YtrA is a helix-turn-helix transcriptional repressor from Bacillota. The site considered here consists of two helical stretches near its N-terminus, the adjoining loops and a loop near its C-terminus.

Target sequence: MQLKDQIKCAIATGRLRPGEQLPTVRQLAVELRINPNTVSRVYSELEREGLLATRQGKGSFVQEKNVVSPALPVLEKLIDDLLVRALELGFSIDQVMDILQKKVKEAEPIGPEKGKRE

Starting nanobody sequence: QVQLQESGGGLVQPGGSLRLSCAASGRLSGILSVSWFRQAPGKEREFVAVAGWRFGIAFYADSVQGRFTVSRDDAKNTVYLQMNSLKPEDTAVYYCAILRRVSDDDLYEYWGQGTQVTVSS

The two are predicted to dock like this:
């Protein structure tokens, strides 16, 4: 599901921060020119996965995490495996970091105004 | 009044890359999203990509997902479409469009004039 992946990417890259409010289902559907039912389903799926939380009367928010996640060891292992594989392919750690920086920048959508709200 | 000017089109071989630019000027308050569309000869205009202005969430047509990326440079009021792994099927005139809220109830859509992309062996 592309929309789901794009929201996950925005969270992972920090464009949507923990505790930040997402656009409403209606707002996002208008912005992206997509069916509101699709947006609603994606928000529900992300909530079940623990990435979003609904605050009654307030909407949907990026889940706040204030303790070390149980998934941290899984992520650390994936990164270790990445580094081992990169060295096997002949890349230095510096080259890996450069590639990661480029991919993070390429994944960013159009973001909010720099240094200003609204 | 919003003016949009696309640039960056051209002739490229299959597998190649191009980056299209959409420079925006005029009254730019109230922008909700920026979109890219394309129209091949004899076909209807089709959606390519959209990105929300305020929240930065993007959405792509299935045919371009993973190959095209929307980005922007706030200092230049310019939106980009990075097109990688181009195929002959990507040949079209590419348009950018802005959806702008001018009042609580009024949404206006503004279009550029288009830039030609040709992918041929």
């Amino acid at each position: 599901m592309q929309l789901k992946d794009q929201i996950k990417c925005a969270i992972a890259t920090g464009r949507l921060r923990p505790g930040e409010q997402l656009p409403t289902v209606r707002q996002l559907a208008v912005e992206l020119r997509i069916n509101p039912n699709t947006v609603s389903r994606v928000y529900s799926e992300l909530e079940r996965e623990g990435l979003l939380a609904t605050r009654q009367g307030k909407g949907s928010f990026v889940q706040e995490k204030n303790v070390v996640s149980p998934a941290l060891p899984v992520l650390e292992k994936l990164i270790d495996d990445l580094l081992v594989r990169a060295l096997e392919l002949g890349f230095s750690i510096d080259q890996v970091m450069d590639i990661l920086q480029k991919k993070v920048k390429e994944a960013e959508p159009i973001g909010p105004e720099k240094g200003k709200r609204e | 009044q919003v003016q949009l000017q696309e640039s960056g089109g051209g002739l490229v071989q299959p597998g190649g890359s191009l980056r299209l630019s959409c420079a925006a000027s005029g009254r730019l308050s109230g922008i909700l999203s920026v979109s890219w569309f394309r129209q091949a000869p004899g076909k209807e205009r089709e959606f390519v990509a959209v990105a929300g202005w305020r929240f930065g969430i993007a959405f792509y047509a299935d045919s371009v997902q993973g190959r095209f990326t929307v980005s922007r440079d706030d200092a230049k009021n310019t939106v980009y479409l990075q097109m990688n792994s181009l195929k002959p099927e990507d040949t079209a005139v590419y348009y950018c469009a802005i959806l702008r809220r001018v009042s609580d109830d009024d949404l206006y859509e503004y279009w550029g004039q288009g830039t030609q992309v040709t992918v041929s062996s």

All structures were predicted, and every judgment about binding was computed from them rather than measured. Residues are numbered sequentially along each chain, not by an antibody scheme, and all mutations were in the nanobody.

In the starting model, CDR2 supplied much of the interface: I57 lay against target I7 and L28, and F59 against target Q2, L3 and I34. S33 in CDR1 hydrogen-bonded to target E31, while E109 in CDR3 formed a salt bridge with target R33.

Candidate 1 combined L32D, G52I, I57L and L99M. Nanobody L32 and G52 had only grazed the target, whereas I57 had touched target I7 and L28, and L99 target V30. The calculation disfavored the set. No reliable pose emerged, so the loss could not be traced to any one mutation.

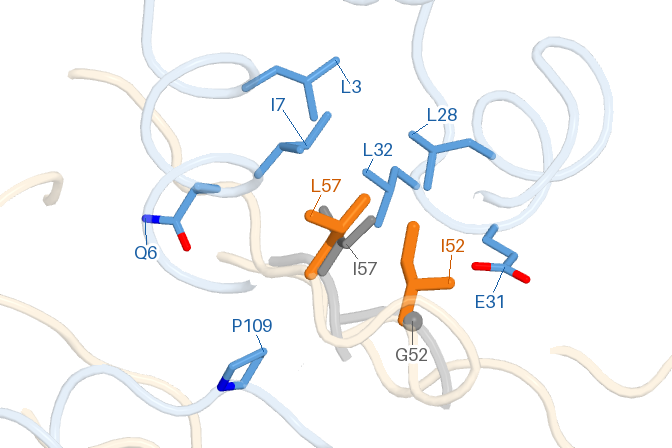
I57L and G52I are laid onto the earlier pose near target I7, L28 and E31, with old side chains gray, new ones orange and target residues blue. Dashes in these pictures mark polar contacts in a single prediction; the text follows the consensus of the predictions, so the two can differ.

Candidate 2 carried A51I, W53V, F59G and E109Q. A51 and W53 had rested on target I110, F59 had covered target Q2, L3 and I34, and E109 had paired with target R33. The combination was predicted to be harmful, and its placement was uncertain. Removing two aromatic rings and a charge may have left too little to anchor it.

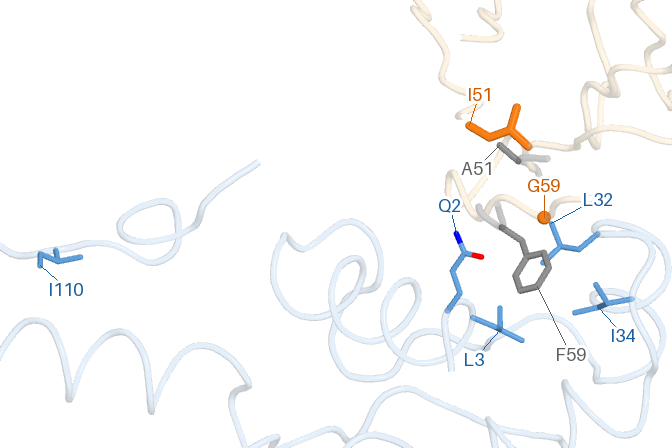
F59G and A51I are shown with target Q2, L3, I34 and I110.

Candidate 3 made the single mutation I57P, at the contact with target I7 and L28. It was disfavored and gave no dependable pose. Proline restricts the backbone and has little reach, either of which could have unsettled CDR2.

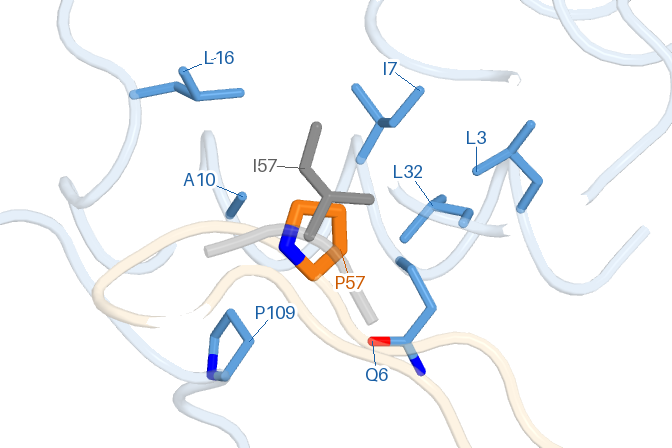
I57P is laid onto the earlier pose beside target L3, Q6, I7 and L32.

In candidate 4, S33G removed the CDR1 side chain that touched target E31 and hydrogen-bonded to its backbone. This was predicted to be harmful. The complex could not be modelled confidently, perhaps because glycine lacks the hydroxyl and loosens the loop.

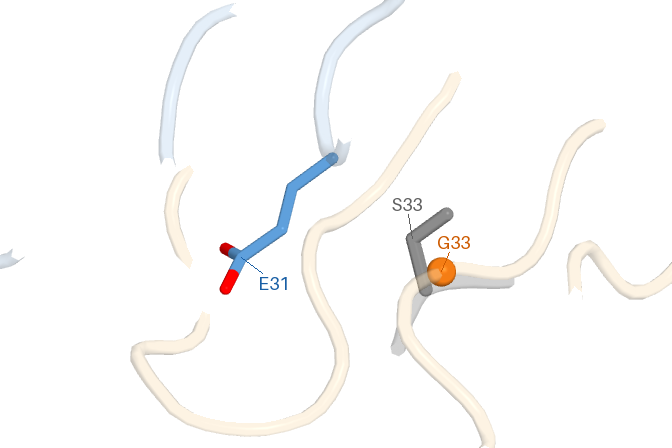
S33G is shown beside target E31.

Candidate 5 introduced F55L in CDR2, where the ring had lain against target P23. The mutation was predicted to be harmless but offered no gain, and it was not kept. In a shifted pose, leucine touched target L16 and P23 and R54 paired with target E20, while I57 and F59 each gave up a contact. The gains and losses apparently balanced.

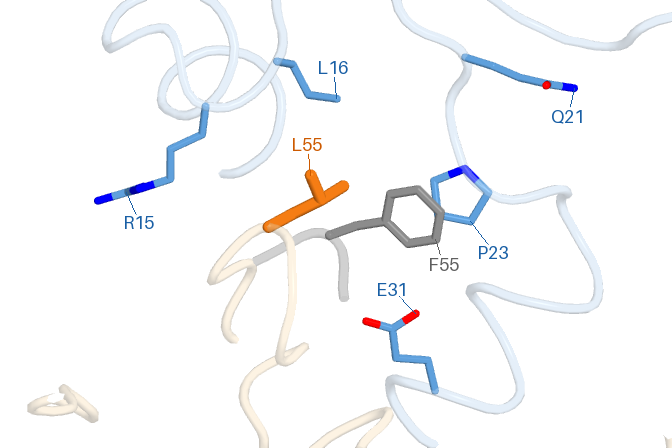
F55L is shown with target R15, L16 and P23.

Candidate 6 brought together G56V, I57W, A58W and E109Q. G56 had shared a backbone hydrogen bond with target I110, I57 had met target I7 and L28, A58 had skimmed target Q2 and Q6, and E109 had paired with target R33. The calculation disfavored the result and found no convincing pose. Three adjacent enlargements may have crowded CDR2, although their effects were not separated from that of the lost charge.

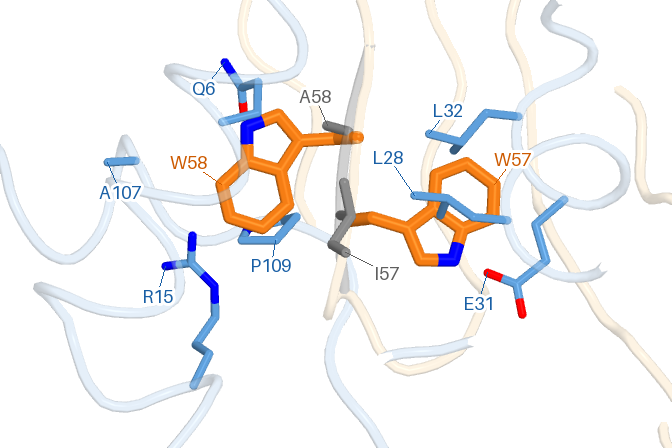
I57W and A58W are laid onto the earlier pose near target Q6, L28, L32 and P109.

Candidate 7, I57V, trimmed one carbon from the side chain facing target I7 and L28. It was predicted to be harmful, and the pose became uncertain. This hydrophobic patch probably required more reach than valine could provide.

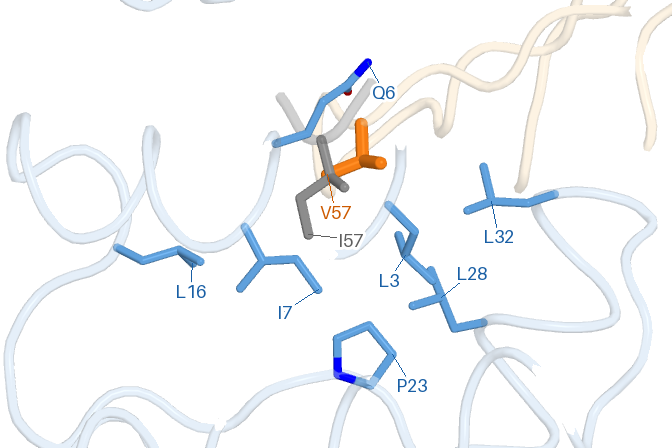
I57V is shown among target L3, I7, L28 and L32.

Candidate 8 comprised L32F, V50I, R54E and I57T. Nanobody L32 and R54 had been peripheral, V50 had contacted target L32, and I57 target I7 and L28. The set was disfavored, leaving the starting design as the running best. A small polar residue at position 57 was a plausible cause, but there was no trustworthy pose to examine.

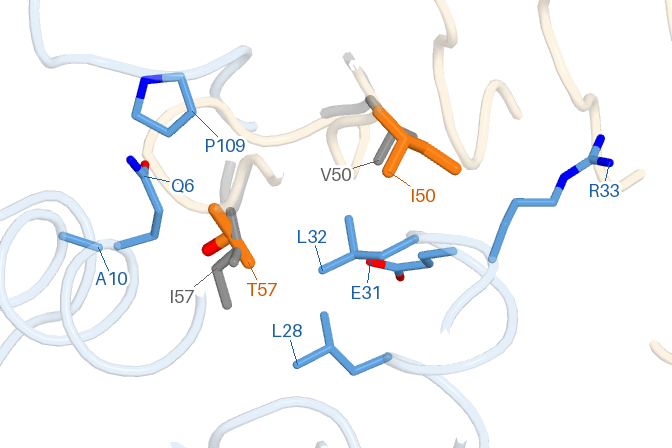
I57T and V50I are laid onto the earlier pose near target Q6, L28 and L32.

In candidate 9, E109D shortened the acidic CDR3 residue that paired with target R33. The calculation favored it, and it became the running best. Aspartate made no persistent contact in this model, but I57 gained target L16 and P23, and Y60 gained target Q6. The shorter side chain may have let the rest of the interface settle; its own contacts did not explain the gain.

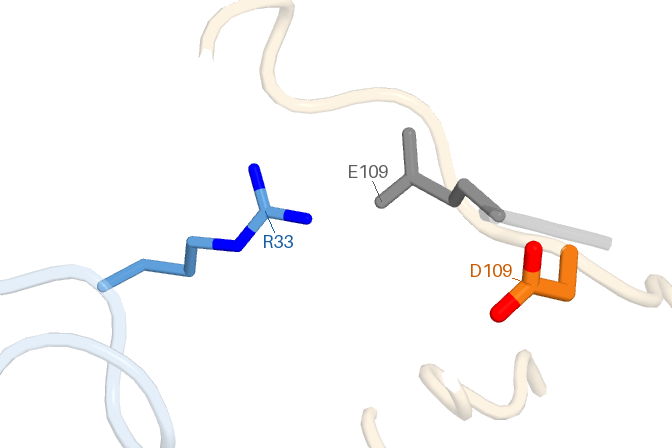
E109D is shown with target R33.

Candidate 10 added I57F at a position that now touched target I7, L16, P23 and L28. It was strongly favored and was carried forward with E109D. The pose shifted, placing the ring among target L3, Q6, I7, L28, L32 and P109. New hydrogen bonds joined S35 to target R33 and the W53 backbone to target E31. Phenylalanine probably filled this largely nonpolar pocket more completely, consistent with the poor results for valine and proline.

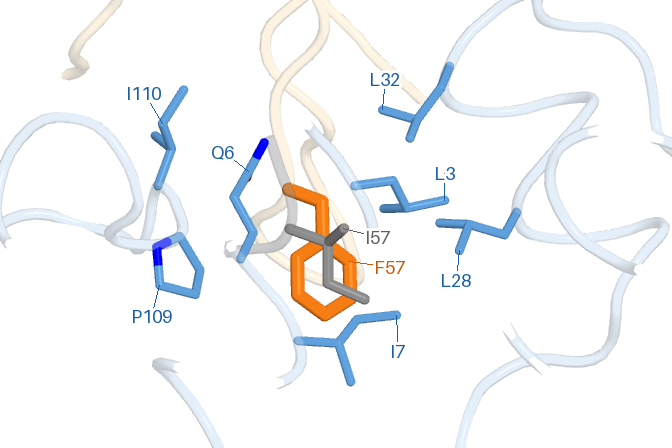
I57F is shown among target L3, Q6, I7, L28, L32 and P109.

Candidate 11 tested F55L in this new background, where F55 touched target P23, Q27, L28 and E31 and its backbone hydrogen-bonded to that glutamate. This time the mutation was predicted to be harmful. Leucine lay toward target R15, L16 and P23, and backbone bonds from W53 to target E31 and from G56 to target I110 disappeared. The ring had seemingly become harder to replace once it had a larger role.

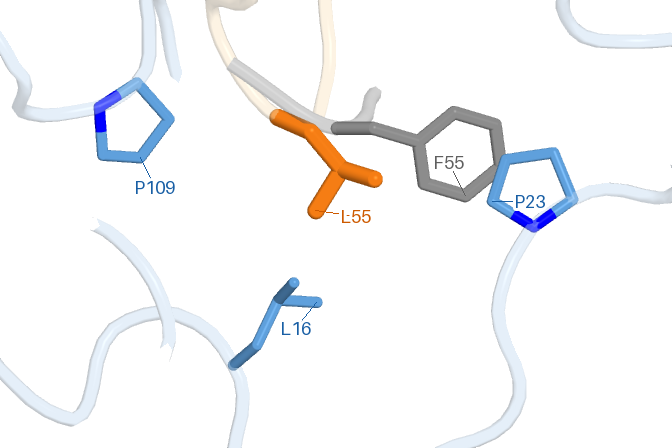
F55L is shown near target L16, P23 and P109, with the old binder laid onto the new pose.

Candidate 12, W53R, replaced a CDR2 residue whose backbone bonded to target E31. The calculation disfavored it. Arginine formed a salt bridge with target E118, but the pose moved and F55 lost its hold on target L28 and E31. The new charge pair apparently did not repay that disruption.

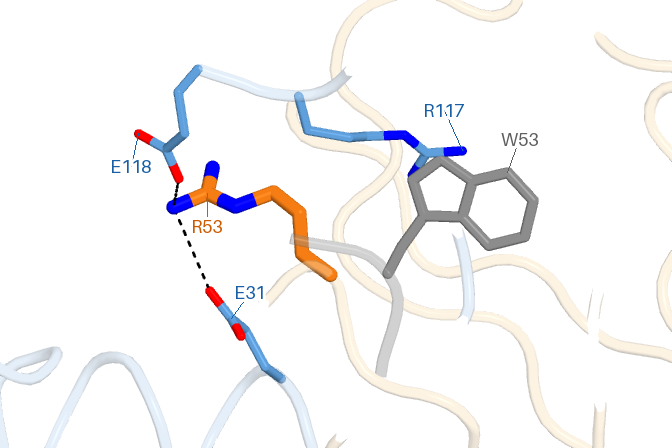
W53R is shown with target E31, R117 and E118.

Candidate 13 combined S35G, R54T, A58T and I98E. S35 had hydrogen-bonded to target R33, which I98 only brushed. The backbones of R54 and A58 had bonded to target E31 and Q6, respectively, and A58 had also touched target I110. The set was predicted to be helpful, and all four mutations entered the running best. Each threonine kept the backbone bond and added a side-chain hydrogen bond to the same partner, while G35 and E98 made only glancing contact with target R33. The added bonds may have outweighed losses such as the contact between F57 and target L28, but no mutation was tested alone.

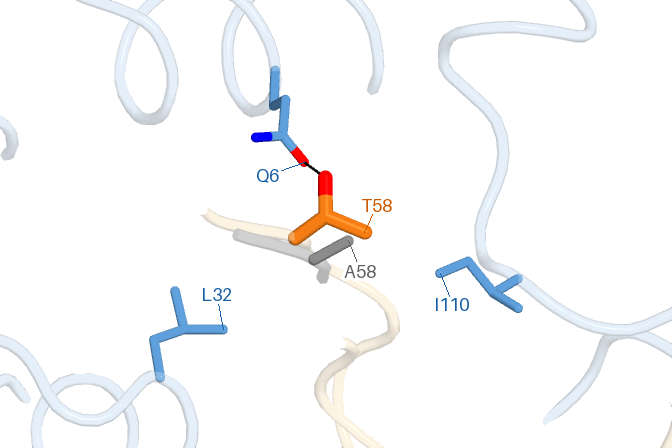
A58T is shown with target Q6, L32 and I110.

In candidate 14, L107G removed a CDR3 side chain that had lightly touched target V30. It was disfavored. The glycine backbone bonded to target R33 in an altered pose, but that arginine lost its contact with F37 and a salt bridge that D109 had by then formed. L99 also left target V30. Added flexibility may have allowed a less suitable loop arrangement.

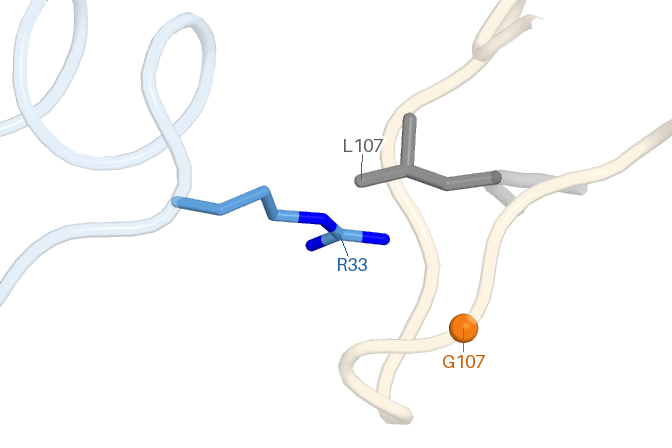
L107G is shown beside target R33, with the old binder laid onto the new pose.

Candidate 15 carried L32R, G35K, F55Y and L107F. Nanobody L32 and L107 had grazed target V30, G35 had sat near target R33, and F55 had engaged target P23, Q27 and E31. The combination was predicted to be very harmful. Lysine put a positive charge close to target R33, which lost its contact with F37, and tyrosine lacked the backbone bond to target E31. Charge repulsion was a likely contributor, though it was not isolated.

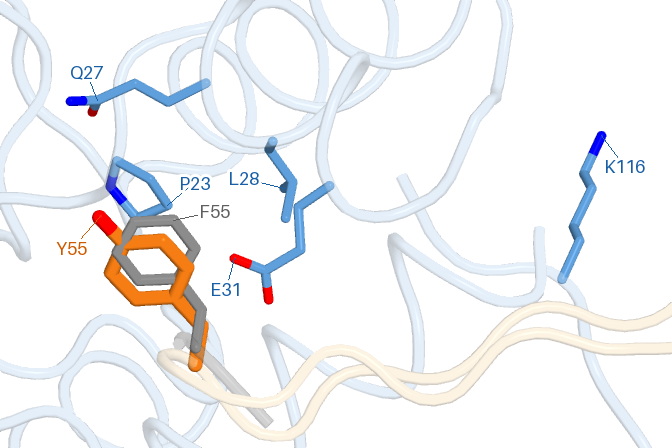
F55Y is shown with target P23, Q27, L28 and E31.

Candidate 16 joined two reversions, G35S and T54R, to F55L and T58K. G35 had bordered target R33, T54 and F55 had bonded to target E31, and T58 to target Q6. The calculation disfavored it. Serine regained its bond to target R33, and lysine reached the backbone of target K105 and E108, but positions 53 to 55 all lost their hydrogen bonds to target E31. That loss resembled the effect of F55L alone in candidate 11 and probably outweighed the gains.

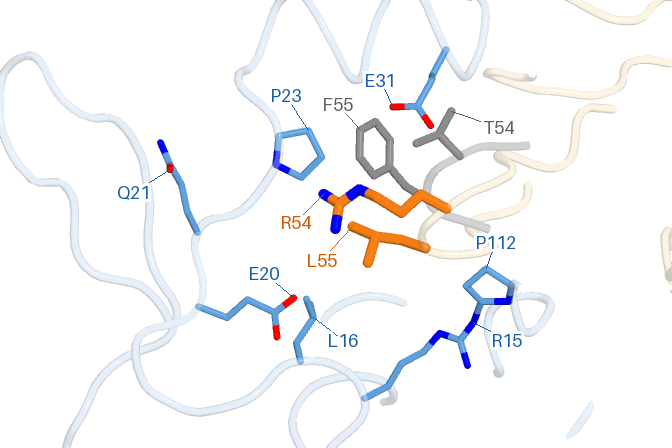
F55L and T54R are shown with target R15, L16, E20, P23 and E31.

Candidate 17, A51Y, enlarged a CDR2 residue in marginal contact with target I110. It was predicted to be harmless but no better, and was not retained. Tyrosine found no lasting partner, and F55 lost its contact with target Q27. Position 51 seemed to contribute little in this pose.

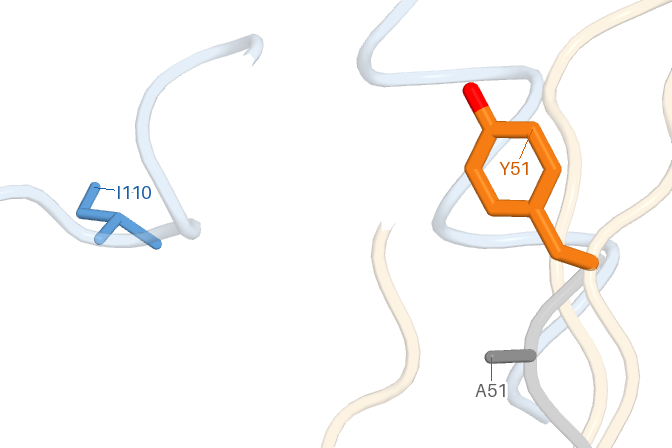
A51Y is shown beside target I110.

The best design overall was candidate 13, carrying S35G, R54T, I57F, A58T, I98E and E109D. The calculation strongly favored it over the start and modelled its interface with confidence.

Final nanobody sequence: QVQLQESGGGLVQPGGSLRLSCAASGRLSGILSVGWFRQAPGKEREFVAVAGWTFGFTFYADSVQGRFTVSRDDAKNTVYLQMNSLKPEDTAVYYCAELRRVSDDDLYDYWGQGTQVTVSS

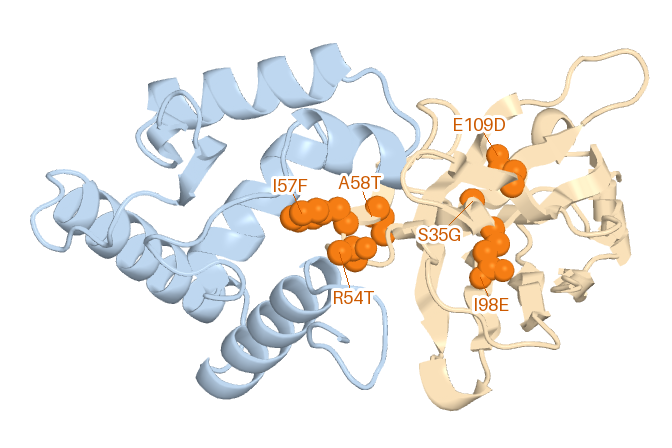
The final complex is shown with the target pale blue, the nanobody pale orange and side chains that differ from the start as orange spheres.

Against YtrA, the predictions favor an interface centered on CDR2. Their clearest preference is phenylalanine at nanobody position 57, set among target L3, Q6, I7 and L32. Aromatic side chains flank it, with F55 on target P23, Q27 and E31, and F59 on target Q2 and I34. Hydrogen bonds surround this core: S33 and the backbone of positions 53 to 55 engage target E31, and threonines at 54 and 58, favored as part of a group, bond to target E31 and Q6. Target R33 is met by nanobody F37 and an acidic residue at 109, preferably aspartate.

The predictions disfavor valine or proline at nanobody position 57, glycine at 33 or 107, arginine at 53 and, once F57 is present, leucine at 55. Less certainly, they argue against a positive charge at 35, next to target R33. New contacts elsewhere are not expected to compensate for breaking the hydrogen bonds around target E31.